# Antibody Fv variants against a peptidyl-prolyl cis-trans isomerase

The binder covered a surface of the target, a peptidyl-prolyl cis-trans isomerase, built from loops, strands and short helical stretches. Arginines and aspartates lay there among aromatic and aliphatic side chains.

Target sequence: MSNELQVVDIQPGNGKEVVKGALITTQYNGFLEDGTKFDSSYDRGRPFQCVIGTGRVIKGWDQGLMGMKVGGKRKLFVPAHLAYGDRQIGAHIKPNSNLIFEIELLEVLTRDD

Starting antibody Fv: VH: QVQLVQSGAEVKKPGASVKVSCKASGYTFTGYDIHWVRQAPGQGLEWMGYIDPAYGYTNYHQNFKDRVTMTRDTSISTAYMELSRLRSDDTAVYYCARRGAPGQPYDGDIPWGQGTTVTVSS VL: DIVMSQSPSSLSASVGDRVTITCKSSQSIYDSFFGKNFLAWYQQKPGKSPKLLIYWASTRASGVPDRFSGSGSGTDFTLTISSLQPEDFATYYCQQSRSGLTFGQGTKLEIK

This is the structural model for those sequences.
Amino acid sequence: MSNELQVVDIQPGNGKEVVKGALITTQYNGFLEDGTKFDSSYDRGRPFQCVIGTGRVIKGWDQGLMGMKVGGKRKLFVPAHLAYGDRQIGAHIKPNSNLIFEIELLEVLTRDD
Amino acid sequence: QVQLVQSGAEVKKPGASVKVSCKASGYTFTGYDIHWVRQAPGQGLEWMGYIDPAYGYTNYHQNFKDRVTMTRDTSISTAYMELSRLRSDDTAVYYCARRGAPGQPYDGDIPWGQGTTVTVSS
Amino acid sequence: DIVMSQSPSSLSASVGDRVTITCKSSQSIYDSFFGKNFLAWYQQKPGKSPKLLIYWASTRASGVPDRFSGSGSGTDFTLTISSLQPEDFATYYCQQSRSGLTFGQGTKLEIK
């Protein structure tokens, strides 16, 4: 099993680039390794917004979304030590779960915006 | 503006059930969890559990697991907490509160309902 | 459950005083994956719902006056009110969210 974050660009973006401290807006699907969907912004009916690179999201996101450009789509394989570690999260994420994310970047706002 | 408006006060006898509603407005209901917290007269706050409205998933505190049911109706943006086999020590104010999903660490905005007084007396 | 113990249970102080309330958890609520202590402080006035003051042990919620501050890490946490105002009469609760949610038993602050 991989112990490393894996980042695959499905579609390159052509817009503003993610930098540390930016406010980003995403759409995402989150899966367990067995294909079980544990969360989705599409199912929730709203995009997910966060400040990136500052510990407000799991380490796999802080690392794996850096440099992504608006309009891009990225797939992440996030090993448990870059996700939730030994925590139980909600009904589906058991301790030491590796996670898979499909992420589309909709917007990046920086301090100068 | 975000609001959580709860149903009115209830008086119940021991052995009955009560169902408290929590109607949300001003945000995307399925985007956040609804937690239930109660407070007996003169006592502190006691967490009962939560529901994820997007998926209907629930997590109940062990003390309530056998007697509580949390549900929601996404068509009217309303969460429900039902407590069965009521006892006199279930007399409390019951609150709903909105929080981010369990995997999201940001908890800087937590709207609360106004509270629902439930009185259990013989 | 992670038990949250507050001290003192009550206190009286005068306007302008510095007030300190402590909260101790039965196990660490520091999350190394997020780099945060999952500790919040709430204020509750009689007949009202709780109001969030501090989250992540030390981050002030929006609209909360800067006289409120939080500190601590791991198992030991402190809420400080640097210059007590008449409107600060309330009960204060700490709350952990590392594993489920657990509230401290509360600290009643009376303004003398």
């Amino acid at each position: 099993m991989s112990n490393e974050l894996q980042v695959v660009d499905i579609q390159p973006g052509n817009g503003k680039e993610v930098v540390k401290g930016a406010l980003i807006t995403t759409q995402y699907n989150g899966f367990l390794e067995d294909g079980t969907k544990f969360d989705s912004s599409y199912d929730r009916g709203r995009p997910f917004q966060c400040v990136i690179g500052t510990g407000r999201v799991i380490k796999g996101w802080d690392q794996g979304l850096m440099g992504m450009k608006v309009g891009g789509k990225r797939k992440l394989f996030v090993p448990a030590h870059l996700a939730y570690g030994d925590r139980q999260i909600g009904a589906h994420i058991k301790p030491n779960s590796n996670l898979i994310f499909e992420i589309e970047l909709l917007e990046v706002l920086t301090r100068d915006d | 503006q975000v609001q959580l408006v709860q149903s009115g006060a209830e008086v119940k006898k021991p052995g009955a059930s009560v169902k408290v509603s929590c109607k949300a407005s001003g945000y995307t209901f399925t985007g956040y969890d609804i937690h239930w917290v109660r407070q007996a007269p003169g006592q502190g706050l006691e967490w009962m559990g939560y529901i994820d409205p997007a998926y209907g998933y629930t997590n109940y505190h062990q003390n309530f697991k056998d007697r509580v049911t949390m549900t929601r109706d996404t068509s009217i943006s309303t969460a429900y907490m039902e407590l069965s086999r009521l006892r006199s020590d279930d007399t409390a104010v019951y609150y709903c509160a909105r929080r981010g999903a369990p995997g999201q660490p940001y908890d800087g905005d937590i709207p609360w309902g106004q509270g629902t007084t439930v009185t259990v007396s013989s | 459950d992670i038990v949250m113990s507050q001290s003192p249970s009550s206190l009286s102080a005068s306007v302008g005083d510095r007030v300190t309330i402590t909260c101790k958890s039965s196990q660490s609520i520091y999350d190394s994956f997020f780099g945060k202590n999952f500790l919040a402080w709430y204020q509750q006035k009689p007949g009202k719902s709780p109001k969030l003051l501090i989250y992540w042990a030390s981050t002030r919620a929006s609209g909360v006056p800067d006289r409120f501050s939080g500190s601590g890490s791991g198992t030991d946490f402190t809420l400080t009110i640097s210059s007590l105002q008449p409107e600060d009469f309330a009960t204060y609760y700490c709350q952990q969210s590392r594993s489920g949610l657990t509230f401290g038993q509360g600290t009643k602050l009376e303004i003398k």

All structures and outcomes here were computed rather than measured, so every effect on binding is a prediction. Binder residues are labelled heavy or light and numbered sequentially along each chain, not by an antibody scheme.

## 1. Heavy D52N/Y55K

Were the binder to take on heavy D52N/Y55K, the predicted result would be a loss of binding. In CDR-H2, heavy D52 had formed a salt bridge with target R44. Heavy Y55 had rested against target D39 and D43, hydrogen-bonding to D43 and the S40 backbone. The mutant could not be placed reliably. Losing the charge pair or the tyrosine could have been responsible, and the starting design was kept.

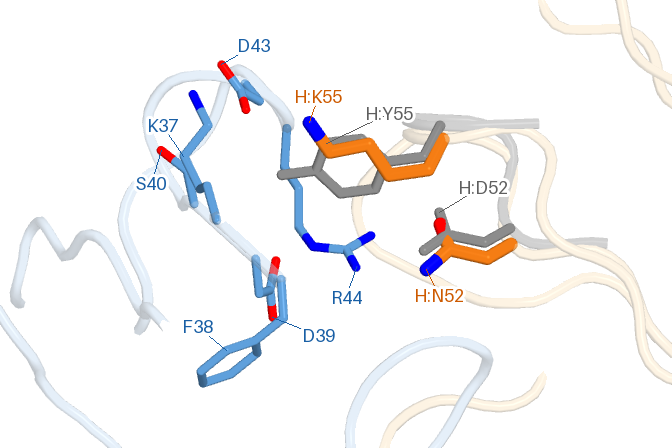
Heavy D52N/Y55K laid onto the earlier pose near target D39, S40, D43 and R44, with old side chains gray, new ones orange and target residues blue. Dashes in these pictures mark polar contacts in a single prediction; the discussion ignores those that don't recur across predictions.

## 2. Light F34L

With light F34L, the mutant ranked below the starting design in predicted binding. This CDR-L1 phenylalanine had lain against target V57, I58 and Y84, a hydrophobic patch. No dependable pose emerged for leucine, which may have been too small or the wrong shape to replace the flat ring. Phenylalanine stayed.

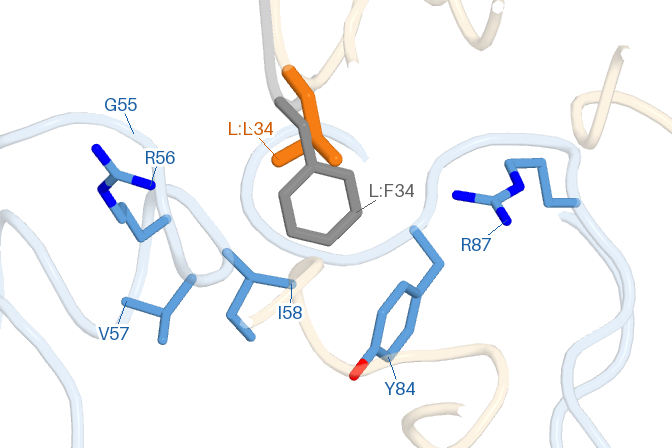
Light F34L beside target V57, I58 and Y84.

## 3. Heavy A54I

When heavy A54I was made, binding was predicted to be poorer. The CDR-H2 alanine had sat against target R44. The mutant's placement was uncertain, but a branched side chain plausibly crowded an arginine that also met heavy T30 and D52. The change was dropped.

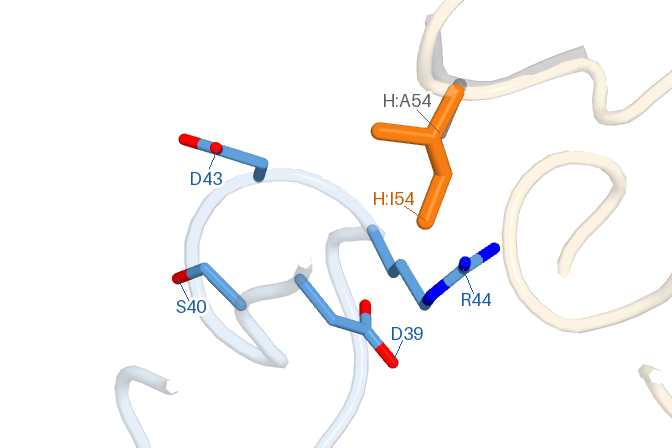
Heavy A54I laid onto the earlier pose near target D43 and R44.

## 4. Light R98H

Taking on light R98H led to a computed loss of binding. In CDR-L3, light R98 had leaned on target R87 and hydrogen-bonded to it through its own backbone, despite their like charges. Histidine gave no trustworthy pose. The long arginine's packing may have outweighed the repulsion, and it was retained.

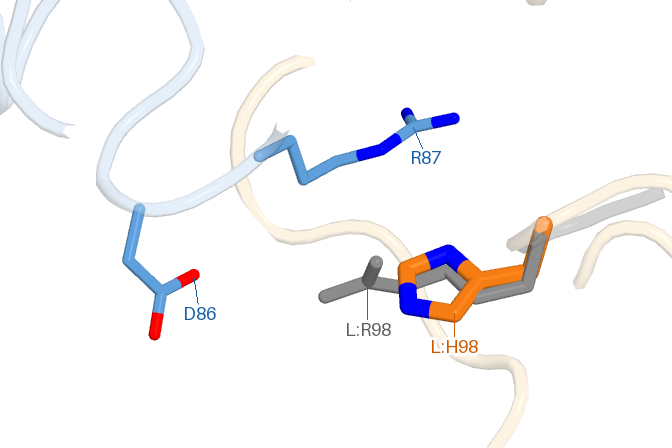
Light R98H beside target D86 and R87.

## 5. Heavy T28L/G103W

With heavy T28L/G103W, predicted binding fell below that of the starting design. Heavy T28 in CDR-H1 had touched target R46, while the backbone of heavy G103 in CDR-H3 had hydrogen-bonded to target Y84. The mutant had no well-defined pose. Tryptophan may have been too bulky, but its effect could not be separated from the leucine's. Neither change was kept.

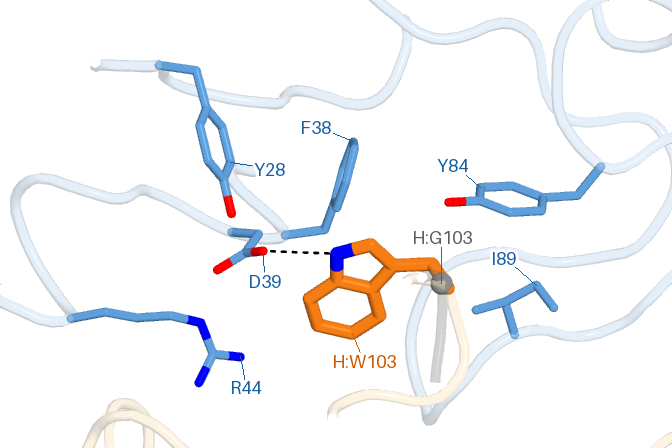
Heavy G103W among target Y28, F38, Y84 and I89.

## 6. Light W56E

Once light W56E was made, modelled binding was poorer. The CDR-L2 tryptophan had packed against target R56. Glutamate could in principle pair with arginine, yet no reliable arrangement was found. This arginine probably favored a broad aromatic face over a small acidic group. The starting design remained the best design so far.

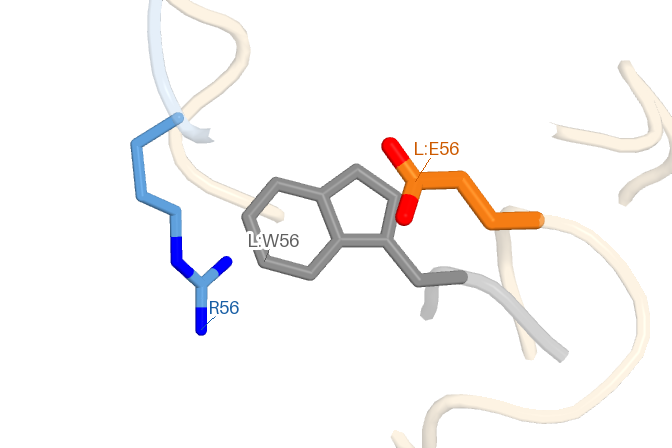
Light W56E beside target R56.

## 7. Light F33N

Were the binder to adopt light F33N, the expected result would be a large improvement in binding. The CDR-L1 phenylalanine had pressed against target H81, Y84 and G85, whereas asparagine only grazed target K59 and the H81 to Y84 stretch. Heavy Y57 also traded contact with target H92 for G90.

These contacts did not readily explain so large a gain. Possibly the ring had fitted poorly against a loop better suited to a small polar group. This mutant became the best design so far.

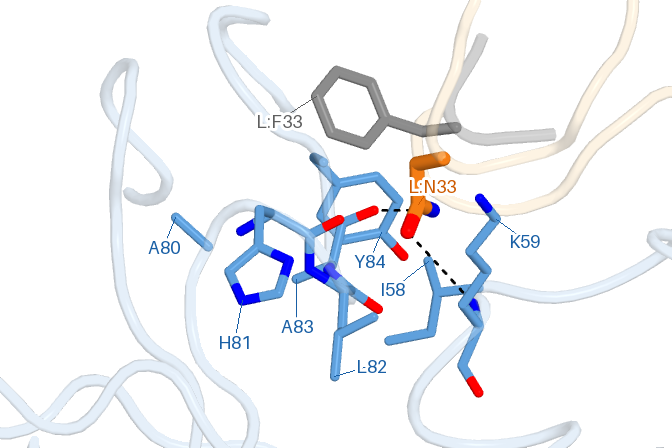
Light F33N near target K59, H81, A83 and Y84.

## 8. Heavy Y55F

With heavy Y55F, the mutant ranked far below the best design so far in predicted binding. The change removed only the hydroxyl, and with it the side chain's means of hydrogen-bonding to target D43 and the S40 backbone. Although the mutant could not be positioned with confidence, the result suggested that a ring alone was insufficient here. Tyrosine was kept.

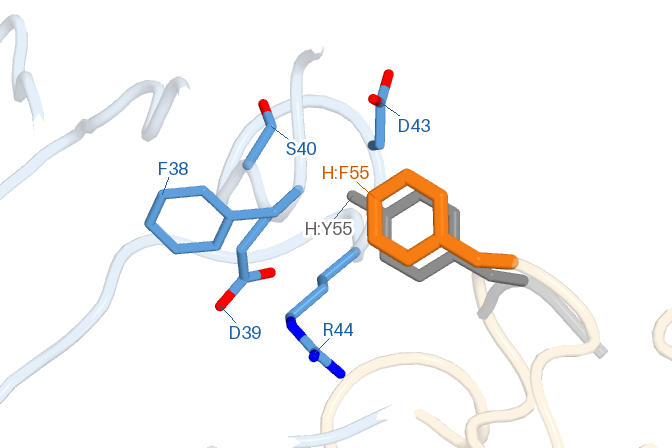
Heavy Y55F beside target D39, S40 and D43.

## 9. Light Y55H

When light Y55H was made, predicted binding was comparable. This framework tyrosine had only brushed target R56, and histidine made no lasting contact. Apparently little had depended on that touch. The change was not carried forward.

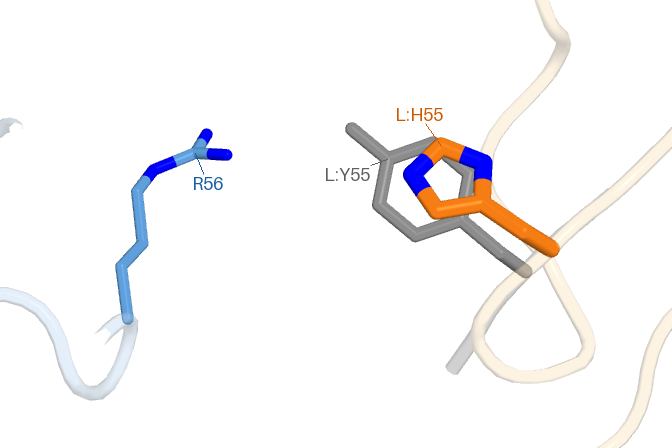
Light Y55H near target R56.

## 10. Light G100S

Taking on light G100S left computed binding essentially unchanged. Neither glycine nor serine at this CDR-L3 position engaged the target consistently, which probably explained the indifference. Glycine stayed.

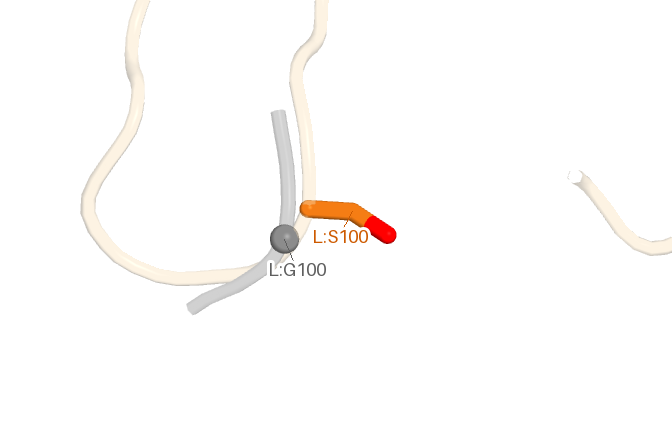
Light G100S, with no target residue close enough to be drawn.

## 11. Heavy P102L

With heavy P102L, the mutant ranked above the best design so far in predicted binding. In that design, the CDR-H3 proline had only skimmed target R87 and I89. Leucine settled against target F38, D39 and I89, although the backbone hydrogen bond from heavy G103 to target Y84 was lost. The added hydrophobic packing seemed to outweigh that cost, and the change was carried forward with light F33N.

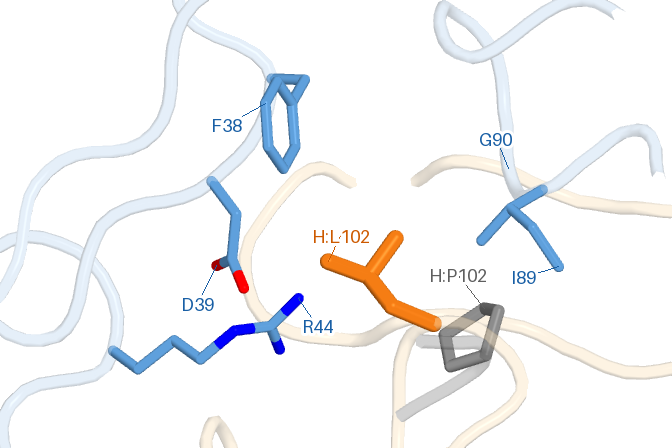
Heavy P102L beside target F38, D39 and I89.

## 12. Heavy G108D

After heavy G108D, binding was expected to be comparable. Neither residue at this CDR-H3 position held a steady target contact. Elsewhere, heavy Y57 left target G90 to pack against and hydrogen-bond with target H92, and light K36 lost contact with target G55. These shifts may have offset one another. The change was set aside.

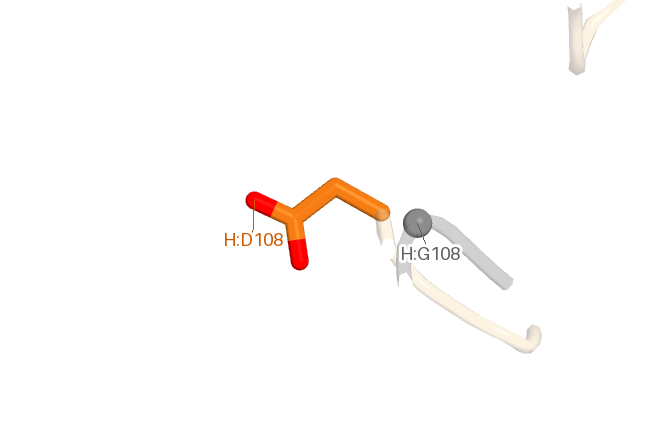
Heavy G108D, with no target residue near enough to show.

## 13. Heavy A101L / light N33D

Were the binder to take on heavy A101L / light N33D, the predicted result would be weaker binding. Heavy A101 in CDR-H3 had scarcely reached target R44, and leucine packed against it. In the best design so far, light N33 had hydrogen-bonded to the target H81 backbone and rested on target A83 and Y84. Aspartate merely lay against target H81.

Heavy Y57 again moved from target G90 to H92, heavy G103 regained its bond to target Y84, and heavy L102 lost target D39. Aspartate lacks asparagine's side-chain hydrogen-bond donor, a plausible cost, but neither change was tested alone. Both were dropped.

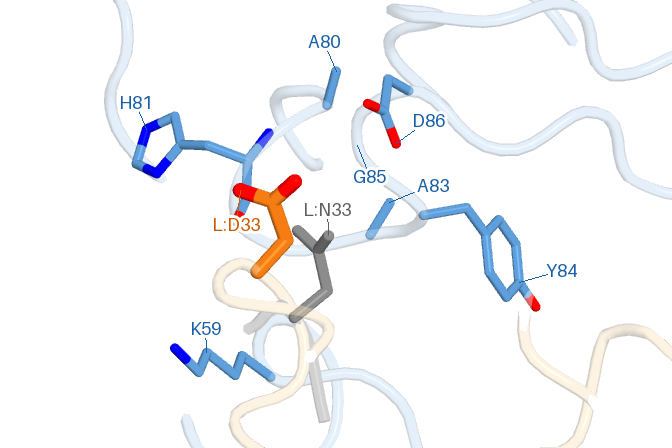
Light N33D near target A80, H81, A83 and Y84.

## 14. Heavy L102Y

With heavy L102Y, modelled binding ranked below that of the best design so far. Tyrosine kept the contact with target I89 but lost those that leucine had made with target F38 and D39. The longer, rigid ring probably fitted this space less well. Leucine was retained.

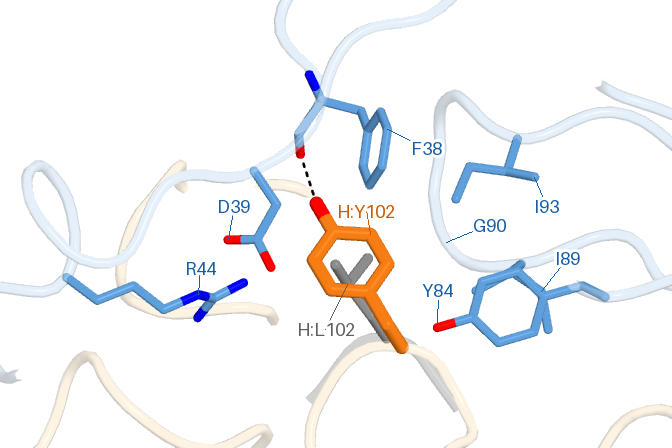
Heavy L102Y near target F38, D39 and I89.

## 15. Heavy L102P/G103L

When heavy L102P/G103L was made, binding was predicted to be better. The restored proline gave up target F38 and D39 and lay against target Y84 and I89. Heavy G103 had hardly touched target R87 and I89, whereas leucine nestled among target Y28, F48, I58 and W61, with its backbone hydrogen-bonded to target Y84. Heavy Q104 gained packing against target C50 and V57 and a hydrogen bond to the target Q49 backbone.

Both changes were kept. This mutant differed from mutant 7 only by heavy G103L and outranked mutant 11, which had itself outranked mutant 7. That pointed to heavy L103 as the source of the gain, probably through filling a hydrophobic pocket.

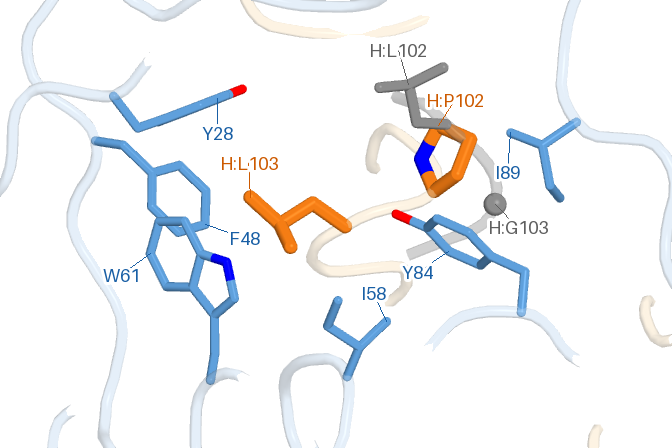
Heavy L102P/G103L among target Y28, F48, I58, W61, Y84 and I89, with the old binder laid onto the new pose.

## The best design overall

Mutant 15 ranked best, differing from the start by light F33N and heavy G103L. Its predicted binding was far better than the starting design's, and its interface was modelled with confidence.

Final sequences: VH: QVQLVQSGAEVKKPGASVKVSCKASGYTFTGYDIHWVRQAPGQGLEWMGYIDPAYGYTNYHQNFKDRVTMTRDTSISTAYMELSRLRSDDTAVYYCARRGAPLQPYDGDIPWGQGTTVTVSS VL: DIVMSQSPSSLSASVGDRVTITCKSSQSIYDSNFGKNFLAWYQQKPGKSPKLLIYWASTRASGVPDRFSGSGSGTDFTLTISSLQPEDFATYYCQQSRSGLTFGQGTKLEIK

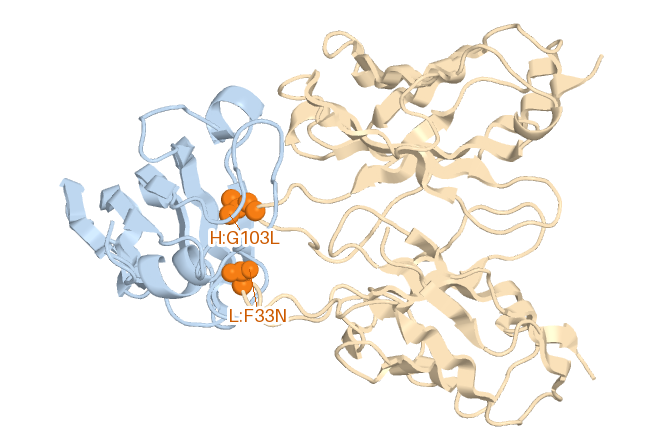
The final complex, with the target pale blue, the binder pale orange, and the side chains from light F33N and heavy G103L as orange spheres.

## What this target wanted from a binder

The predictions favored leucine at heavy 103, in the pocket lined by target Y28, F48, I58 and W61, flanked by heavy P102 and Q104. At light 33 they favored a small neutral amide, which in the final model hydrogen-bonded to the backbone of target A80 and H81.

They also favored keeping tyrosine, with its hydroxyl, at heavy 55, phenylalanine at light 34 on the hydrophobic patch, and tryptophan at light 56 against target R56. Arginine was preferred at light 98, where it finally paired with target D86. Beside target R44, a small alanine suited heavy 54, and heavy D52 supplied a salt bridge whose value was never isolated.

The predictions argued against phenylalanine at light 33 or heavy 55, isoleucine at heavy 54, tyrosine at heavy 102, and giving up packing against the target's arginines for a seemingly better charge match. Tryptophan at heavy 103 and aspartate at light 33 were also suspect, although each was seen only alongside another change.